# Reading an antibody interface on glycine cleavage system H protein

The surface this antibody Fv covers is a patch of beta strands and adjoining loops, where acidic side chains lie among small, hydrophobic and aromatic ones. It belongs to the glycine cleavage system H protein from Sordariomycetes. All structures and binding effects here are computed, and only experiments could confirm them.

Target sequence: MIKRYTQDHEWIDLSADRKRATIGVSEYAAKELGDVVYVELPIVGEVIEQGDAMGAVESVKSASDINAPIRCKITDGNSTLEAKPSTINDVPEDDSNGGGWIAKVEVDETGAKQFDELMDAEAYKAFITE

Starting binder: VH: QVQLQESGPGLVKPSETLSLTCTVSGFSISNLVVHWVRQAPGKGLEWLGVIYWNGLTRYNTPFTSRLTISVDTSKNQFSLKLSSVTAADTAVYYCARRRLLLLIHWGQGTLVTVSS VL: EIVLTQSPDFQSVTPKEKVTITCRASQSVGNRLHWYQQKPDQSPKLLIKHASTLLSGIPSRFSGSGSGTDFTLTINSLEAEDAATYYCQQSHSILKTFGQGTKLEIK

The predicted pose of the binder on its target:
């Protein structure tokens, strides 16, 4: 239920037990990208270090990496985005079925400590308005 | 480990169609993005186009009328067709797998010579 | 179309020298500028991603800097094996482009 953000405009929603999380792009990033035409999903089973690219989003205007907010292991990619990438524009921060989330991951203790250093929603709002 | 191998005829006559295949191995490719790049002898790299897993293609502007890129996911193969070739189309043709907007995995390249 | 212009086109260099190659974009690409090395008769090899991040296995004598429109690849203390052609490439646009290349030869 706890959502935090990166300077690269990813969000991560960490489970109460701190062992699983969902990751996507912020609403701000989705608006800045414009119409999304393709999403390159993460590869299930890969362990990715904090800040390394785990996926990519391409729009009619530009392309951007999706960087891992924390060290994590990919357990699932949102395959519905392969058929309908515009879901990212419509519901970028929805982590439910049919939402625009990018990946679900497993989190170890290193990743959980990294999560605690990320911006909360208030800090992120201040970051994108400066 | 992803590996790419280009194949096709080494020689194509002017005005005919150049056809190439890129075979991808070592990876199940349900979300693969492949770019095609060529390099005329002694010249720089020229981006030709991209094909996405969902079938979307984008072609570099000079090639939009002559270039067709396609995929057969059942064979892990990508194909390039360039119609109405001239000597200017003589080049080494590369396929490259894009991962995270980066062209990391390149094939070895295949030379295609356009000559009578 | 985003045009990338490299400088110089060619440079003959002595081992141990510092080499600087520039890439100028016709419009801002943020940090989505990458550097490739291509040795004779080989496929291009990615050296630096996102302007300044070295890929794993790339010697620390390579570095990159810049953002927006002006980018630099630096080789500190050139080695003989660094003789190659270097290309910048932007991934900001769906239509990718490469710079024209910079060829380095060893004296």
């Amino acid at each position: 239920m706890i959502k935090r953000y990166t300077q690269d405009h990813e969000w991560i929603d960490l489970s109460a037990d701190r062992k699983r999380a969902t990751i996507g792009v912020s609403e701000y990033a989705a608006k800045e990208l414009g119409d999304v035409v393709y999403v390159e999903l993460p590869i299930v089973g890969e362990v990715i270090e904090q800040g390394d690219a785990m996926g990519a989003v391409e729009s009619v205007k530009s392309a951007s990496d999706i960087n891992a907010p924390i060290r994590c292991k990919i357990t699932d990619g949102n395959s519905t985005l392969e058929a309908k990438p515009s879901t990212i524009n419509d519901v970028p921060e929805d982590d439910s079925n049919g939402g625009g989330w990018i990946a679900k991951v497993e989190v170890d203790e290193t990743g959980a400590k990294q999560f605690d250093e990320l911006m909360d929603a208030e800090a992120y709002k201040a970051f994108i308005t400066e | 480990q992803v590996q790419l191998q280009e194949s096709g005829p080494g020689l194509v006559k002017p005005s005919e169609t150049l056809s190439l295949t890129c075979t991808v191995s070592g990876f199940s490719i349900s979300n693969l993005v492949v770019h095609w790049v060529r390099q005329a002898p002694g010249k720089g790299l020229e981006w030709l186009g991209v094909i996405y897993w969902n079938g979307l293609t984008r072609y570099n502007t000079p090639f939009t009328s002559r270039l067709t890129i396609s995929v057969d996911t059942s064979k892990n193969q990508f194909s390039l067709k360039l119609s109405s070739v001239t000597a200017a189309d003589t080049a080494v043709y590369y396929c490259a797998r894009r991962r995270l907007l980066l062209l990391i995995h390149w094939g070895q390249g295949t030379l295609v010579t356009v000559s009578s | 179309e985003i045009v990338l212009t490299q400088s110089p086109d060619f440079q003959s260099v002595t081992p141990k020298e510092k080499v600087t190659i520039t890439c100028r974009a016709s419009q801002s690409v943020g940090n989505r500028l990458h550097w490739y090395q291509q040795k004779p008769d080989q496929s291009p090899k990615l050296l630096i991603k996102h302007a300044s991040t070295l890929l794993s296995g790339i010697p620390s004598r390579f570095s990159g800097s810049g953002s927006g429109t002006d980018f630099t690849l630096t080789i500190n203390s050139l080695e003989a094996e660094d003789a190659a052609t270097y290309y910048c490439q932007q991934s900001h646009s769906i239509l990718k482009t490469f710079g024209q290349g910079t060829k380095l030869e060893i004296k």

The prefixes H: and L: mark the binder's heavy and light chains, each numbered sequentially, and unprefixed residues belong to the target. Each design is made from and compared with the reference, the best design so far, which is initially the starting binder.

## 1. H:Y52K

Q: Rank H:Y52K against the reference: which is predicted to bind more strongly?

A: The reference is. In CDR-H2, H:Tyr52 rests against target Tyr38 and Glu58 and hydrogen bonds to Glu58. Lysine could in principle pair with that acid, but it lacks the flat ring. The variant cannot be placed reliably, so lost ring packing is only a plausible explanation.

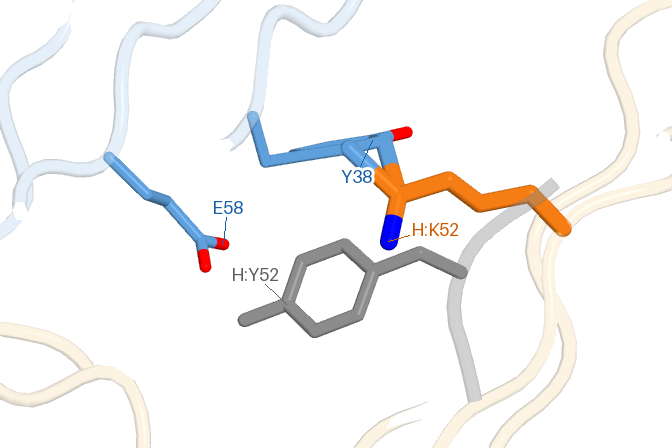
H:Y52K beside target Tyr38 and Glu58, with the old side chain in gray, the new one in orange and target residues in blue. Only one of the repeated predictions is pictured each time, with dashes for its possible hydrogen bonds; the discussion ignores those that don't recur across predictions.

## 2. H:V33P

Q: Which bin does H:V33P belong in: stronger binder, weaker binder or no change?

A: Stronger binder, as modelled, and it becomes the reference. Valine and proline at this CDR-H1 position both lie against target Tyr38, while neighbouring H:Leu32 gains contact with Glu40. Proline restricts the backbone and may hold the loop in a shape that suits this strand.

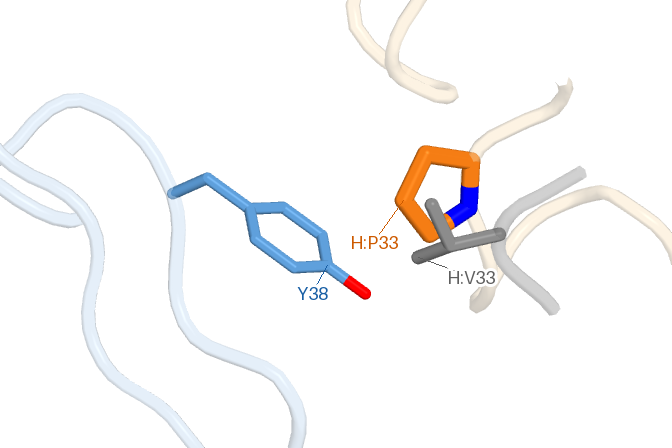
H:V33P next to target Tyr38.

## 3. H:Y52R and L:H50N

Q: Should the combination of H:Y52R and L:H50N be avoided?

A: Yes, predicted binding drops sharply. The mutations remove the ring that meets target Tyr38 and Glu58, along with a CDR-L2 histidine that only grazes Asp65 in the reference. No dependable structure emerges. Design 1 makes the tyrosine loss a likely contributor, but the two effects cannot be separated.

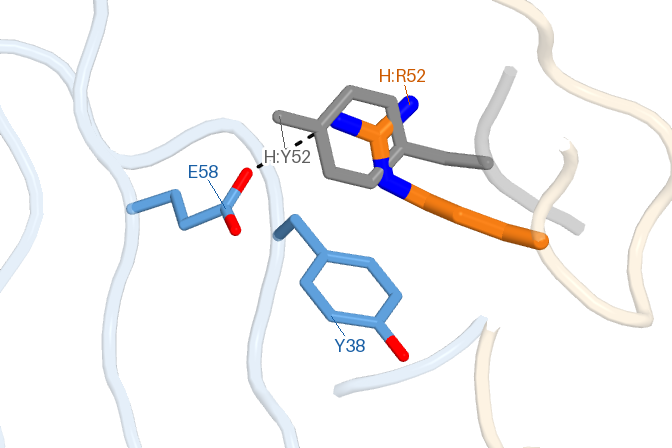
H:Y52R with target Tyr38 and Glu58.

## 4. H:Y52W

Q: Does H:Y52W impair binding to the target?

A: Yes, computed binding is severely impaired. Tryptophan is aromatic, but it is bulkier and lacks the hydroxyl that tyrosine can offer target Glu58. Its own contacts are uncertain, though the result suggests that aromatic character alone is not enough here.

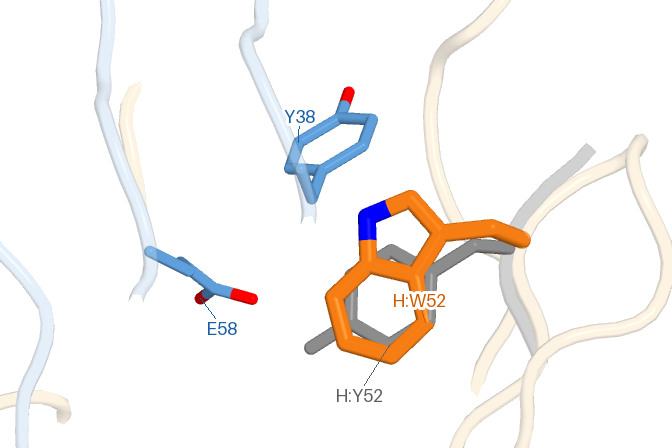
H:Y52W laid onto the reference's pose, with target Tyr38 and Glu58.

## 5. H:W53D and L:I94S

Q: Will the target be bound less tightly after H:W53D and L:I94S?

A: No, far more tightly by prediction, and both mutations carry forward. In CDR-L3, L:Ile94 only brushes target Val37, Glu58 and Ser59. The smaller L:Ser94 settles against Glu58, hydrogen bonds to the Val60 backbone and makes a backbone-to-backbone bond with Lys61. A small polar residue seems to suit this loop.

In CDR-H2, H:Trp53 has no consistent target contact, whereas H:Asp53 just reaches Tyr38. Elsewhere, L:Arg32 gains hydrogen bonds to Ser64 and the Ala63 backbone, while H:Asn31 loses its backbone bond to Tyr38. The credit belongs to the two mutations together.

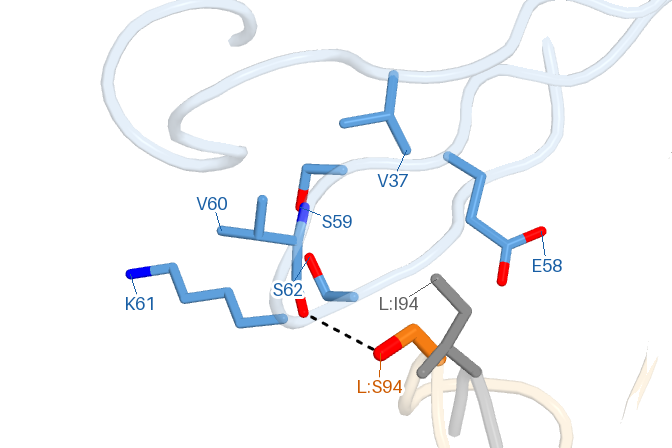
L:I94S among target Val37, Glu58, Ser59, Val60, Lys61 and Ser62.

## 6. H:L56V and H:R58L

Q: At a best estimate, do H:L56V and H:R58L strengthen, weaken or preserve binding?

A: They roughly preserve it, by this prediction, so the reference stays. Both sit in CDR-H2. H:Val56 keeps the leucine's hydrophobic contact with target Val37, and H:Leu58, like the arginine, merely skims the region around Ser59 and Val60. Other contacts shift in both directions and may balance out.

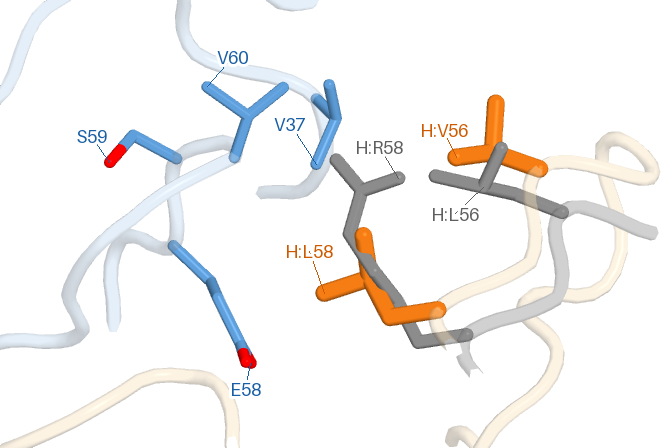
H:R58L and H:L56V near target Val37, Glu58, Ser59 and Val60.

## 7. H:P33R

Q: Which is expected to bind more strongly, the H:P33R design or the reference?

A: The reference is expected to. H:Arg33 keeps proline's contact with target Tyr38 and adds a hydrogen bond to it, plus a salt bridge with Glu40. However, H:Leu32 loses Glu40 and L:Arg32 loses Ser64. The loop shape that proline favors may be worth more than the added polar bonds.

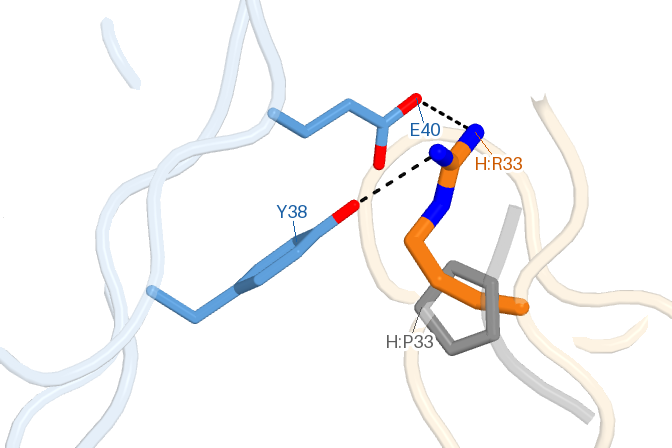
H:P33R with target Tyr38 and Glu40.

## 8. H:D53I

Q: Is the H:D53I design a stronger binder, a weaker binder or unchanged?

A: A weaker binder, in the prediction. Aspartate and isoleucine both make only glancing contact with target Tyr38, so the contacts do not explain the loss. A small polar side chain may simply sit better at this edge of the interface.

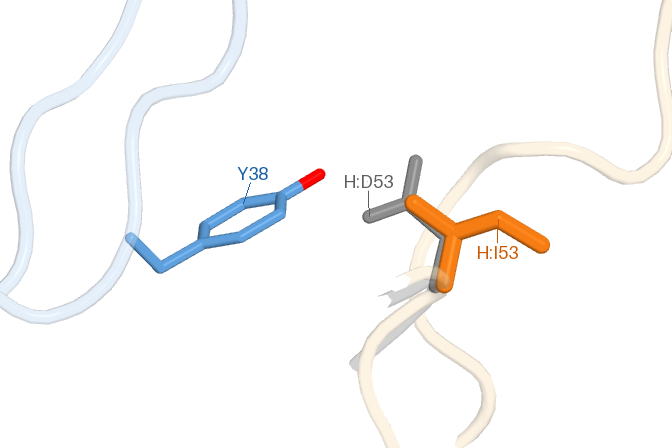
H:D53I beside target Tyr38.

## 9. H:D53N and H:R98K

Q: Should H:D53N with H:R98K be avoided?

A: Yes, modelled binding falls steeply. H:Asn53 makes fuller contact with target Tyr38 than aspartate does, and H:Lys98 in CDR-H3 retains the arginine's salt bridge with Glu58. Nearby leucines gain contacts, but L:Arg32 loses its hold on Ala63 and Ser64. These shifts do not readily account for so large a drop, and neither mutation can be blamed alone.

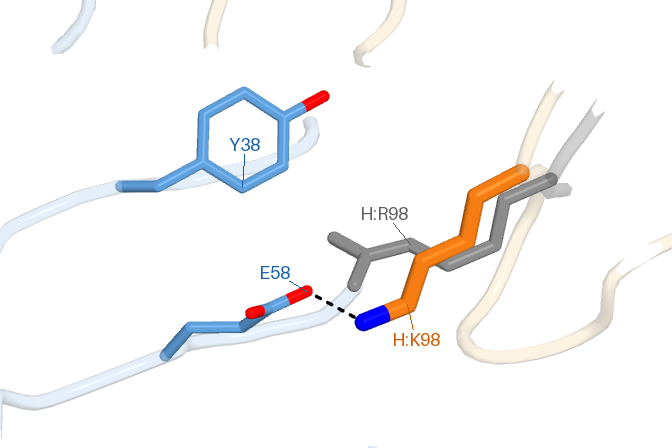
H:R98K with target Tyr38 and Glu58.

## 10. H:R98D and L:K96W

Q: Do H:R98D and L:K96W impair binding?

A: Yes, predicted binding is greatly impaired. In the reference, H:Arg98 and L:Lys96 of CDR-L3 both form salt bridges with target Glu58. The mutations reverse one positive charge and replace the other with a bulky neutral ring. The new arrangement is unresolved, but lost charge pairing and repulsion between acids are likely causes.

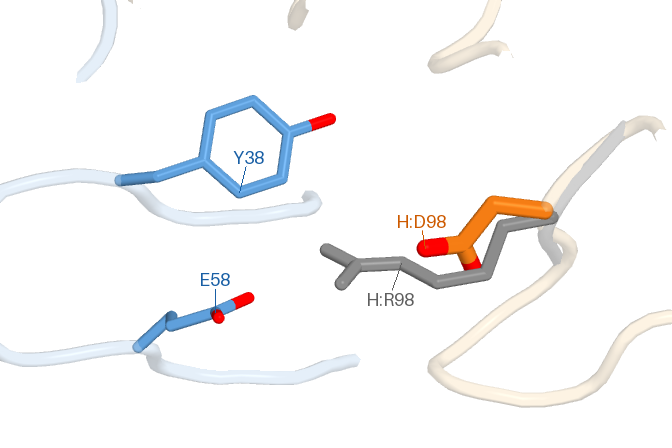
H:R98D laid onto the reference's pose, with target Tyr38 and Glu58.

## 11. L:R32Q and L:S94T

Q: Will the target be held less tightly after L:R32Q and L:S94T?

A: No, more tightly as computed, making this the new reference. In CDR-L1, L:Gln32 keeps the arginine's hydrogen bond to the target Ala63 backbone but gives up Ser64. L:Thr94 preserves the backbone bond with Lys61 and now also leans on that residue. It trades serine's Glu58 and Val60 contacts for hydrogen bonds to the Ser59 and Ser62 backbones, and H:Asp53 gains a bond to Tyr38.

Threonine's methyl group may help orient its hydroxyl toward the loop, although either mutation could be responsible for the gain.

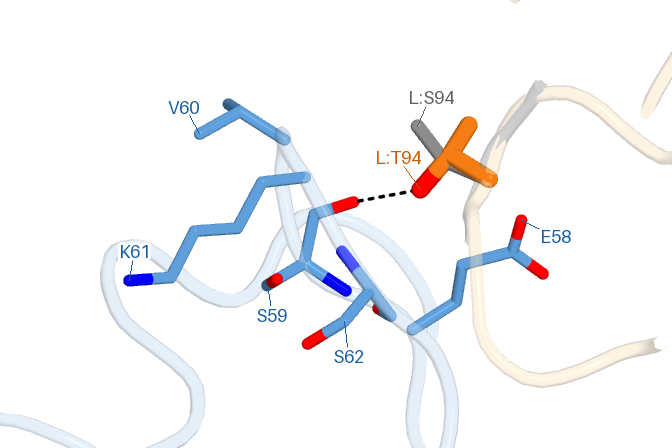
L:S94T along target Glu58, Ser59, Val60, Lys61 and Ser62.

## 12. H:Y52R and L:Q32Y

Q: Would you estimate that H:Y52R with L:Q32Y strengthens, weakens or preserves binding?

A: The pair weakens it greatly, by this prediction. H:Arg52 still touches target Tyr38 and replaces tyrosine's packing and hydrogen bond at Glu58 with a salt bridge. L:Tyr32 exchanges the Ala63 bond for contacts with Ser64 and Asp65. Meanwhile, L:Thr94 loses its bonds to Ser59 and Ser62, and H:Leu101 loses Asp65. The new interactions apparently fail to repay those they displace.

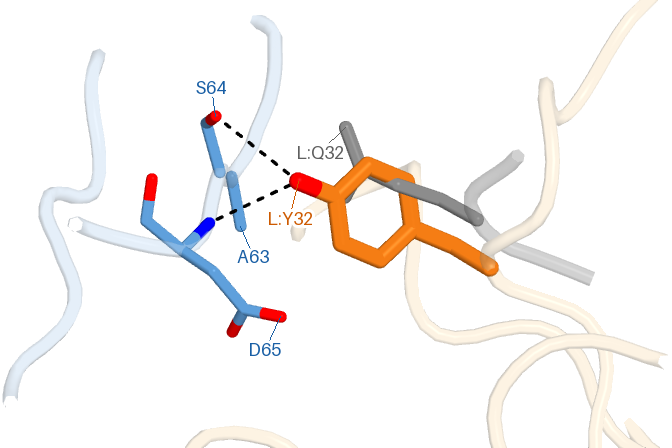
L:Q32Y beside target Ala63, Ser64 and Asp65.

## 13. H:Y52A and L:T94S

Q: Rank H:Y52A with L:T94S against the reference: which binds more strongly in the prediction?

A: The reference is predicted to be stronger. H:Ala52 still meets target Tyr38 but no longer reaches Glu58, which also loses its salt bridge with L:Lys96. L:Ser94 stays engaged with the loop, bonding to the Val60 and Lys61 backbones instead of Ser59 and Ser62. A looser grip on Glu58 is a plausible cause, though the serine may contribute.

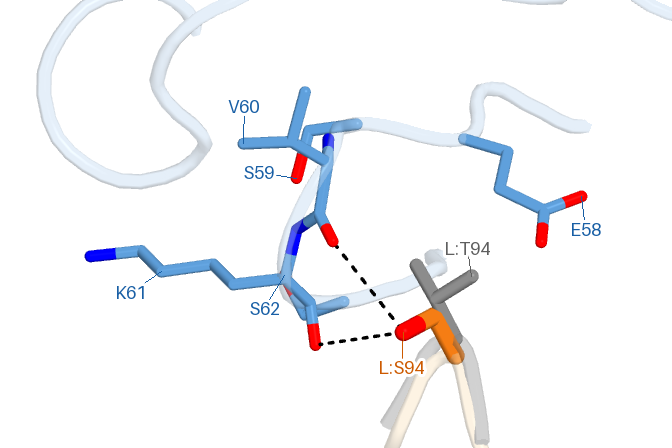
L:T94S with the target stretch from Glu58 to Ser62.

## 14. H:L100Y and L:T94G

Q: Where does H:L100Y with L:T94G fall: stronger binder, weaker binder or no change?

A: A much weaker binder, as modelled. In CDR-H3, H:Tyr100 keeps leucine's contacts with target Glu40, Ala53 and Gly55 and adds Met54. L:Gly94 loses threonine's hydrogen bonds and scarcely reaches Lys61 and Ser62. H:Arg58 picks up the Ser59 backbone, but the salt bridge from L:Lys96 to Glu58 disappears. The light-chain losses suggest an explanation, without ruling out a cost from the larger ring.

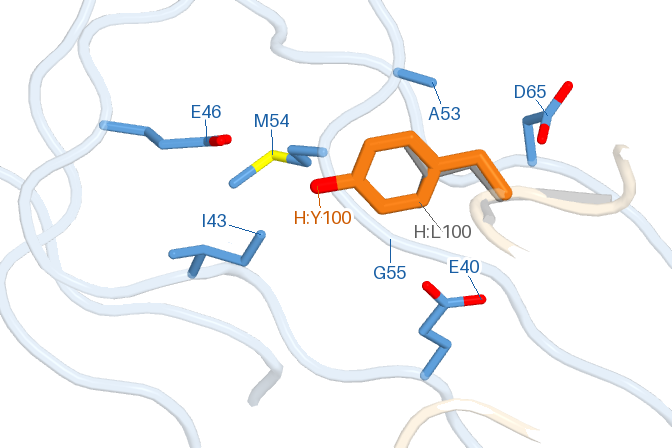
H:L100Y among target Glu40, Ile43, Glu46, Ala53, Met54, Gly55 and Asp65.

## 15. H:L101Y and L:S93N

Q: Should H:L101Y with L:S93N be avoided?

A: Yes, expected binding drops a long way. H:Leu101 in CDR-H3 fits against target Ala56, Ala63, Ser64 and Asp65, while L:Ser93 in CDR-L3 lies at the fringe of Lys61 and Ser62. Tyrosine may be too large for the leucine's site, but with paired mutations and no trustworthy structure, that remains a guess.

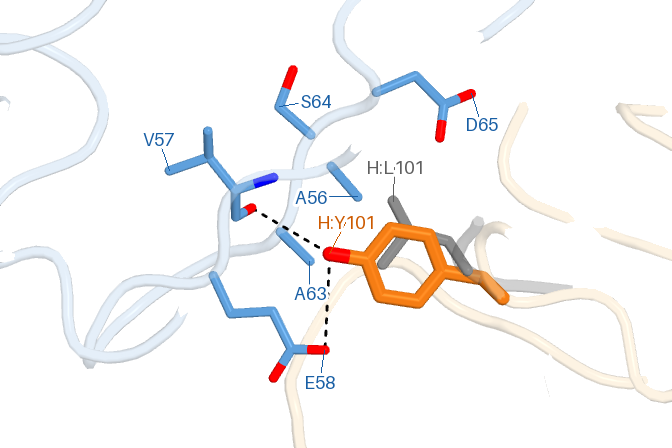
H:L101Y near target Ala56, Val57, Glu58, Ala63, Ser64 and Asp65.

## What this target wants from a binder

Design 11 is the best overall, with a confidently modelled interface and far stronger predicted binding than the start. It differs from the start by H:V33P, H:W53D, L:R32Q and L:I94T.

Final binder: VH: QVQLQESGPGLVKPSETLSLTCTVSGFSISNLPVHWVRQAPGKGLEWLGVIYDNGLTRYNTPFTSRLTISVDTSKNQFSLKLSSVTAADTAVYYCARRRLLLLIHWGQGTLVTVSS VL: EIVLTQSPDFQSVTPKEKVTITCRASQSVGNQLHWYQQKPDQSPKLLIKHASTLLSGIPSRFSGSGSGTDFTLTINSLEAEDAATYYCQQSHSTLKTFGQGTKLEIK

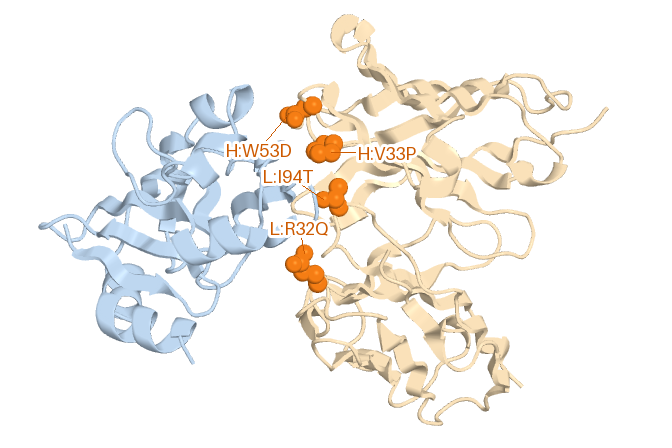
The whole final complex, with the target in pale blue, the binder in pale orange and side chains that differ from the start as orange spheres.

The predictions favor surrounding target Glu58 with a tyrosine and positive charges, supplied by H:Tyr52, H:Arg98 and L:Lys96. Around Tyr38, they favor that same tyrosine, rigid H:Pro33 and small, acidic H:Asp53. Along Ser59 to Ala63, they favor hydrogen bonds to the target backbone, from a small hydroxyl-bearing residue such as L:Thr94, from L:Gln32 and from the main chain of L:His92.

Aliphatic H:Leu100 and H:Leu101 cover the small residues around Gly55 and Ala56, while H:Arg99, never varied here, pairs with Glu40 and Glu46. H:Leu56 and H:Arg58 appear more tolerant of change.

The predictions argue against replacing H:Tyr52, even with another aromatic residue. On the evidence of paired mutations, they also disfavor altering the charges around Glu58, enlarging the CDR-H3 leucines or reducing L:Thr94 to glycine. An added salt bridge is no assurance of better predicted binding when existing contacts are lost along with it.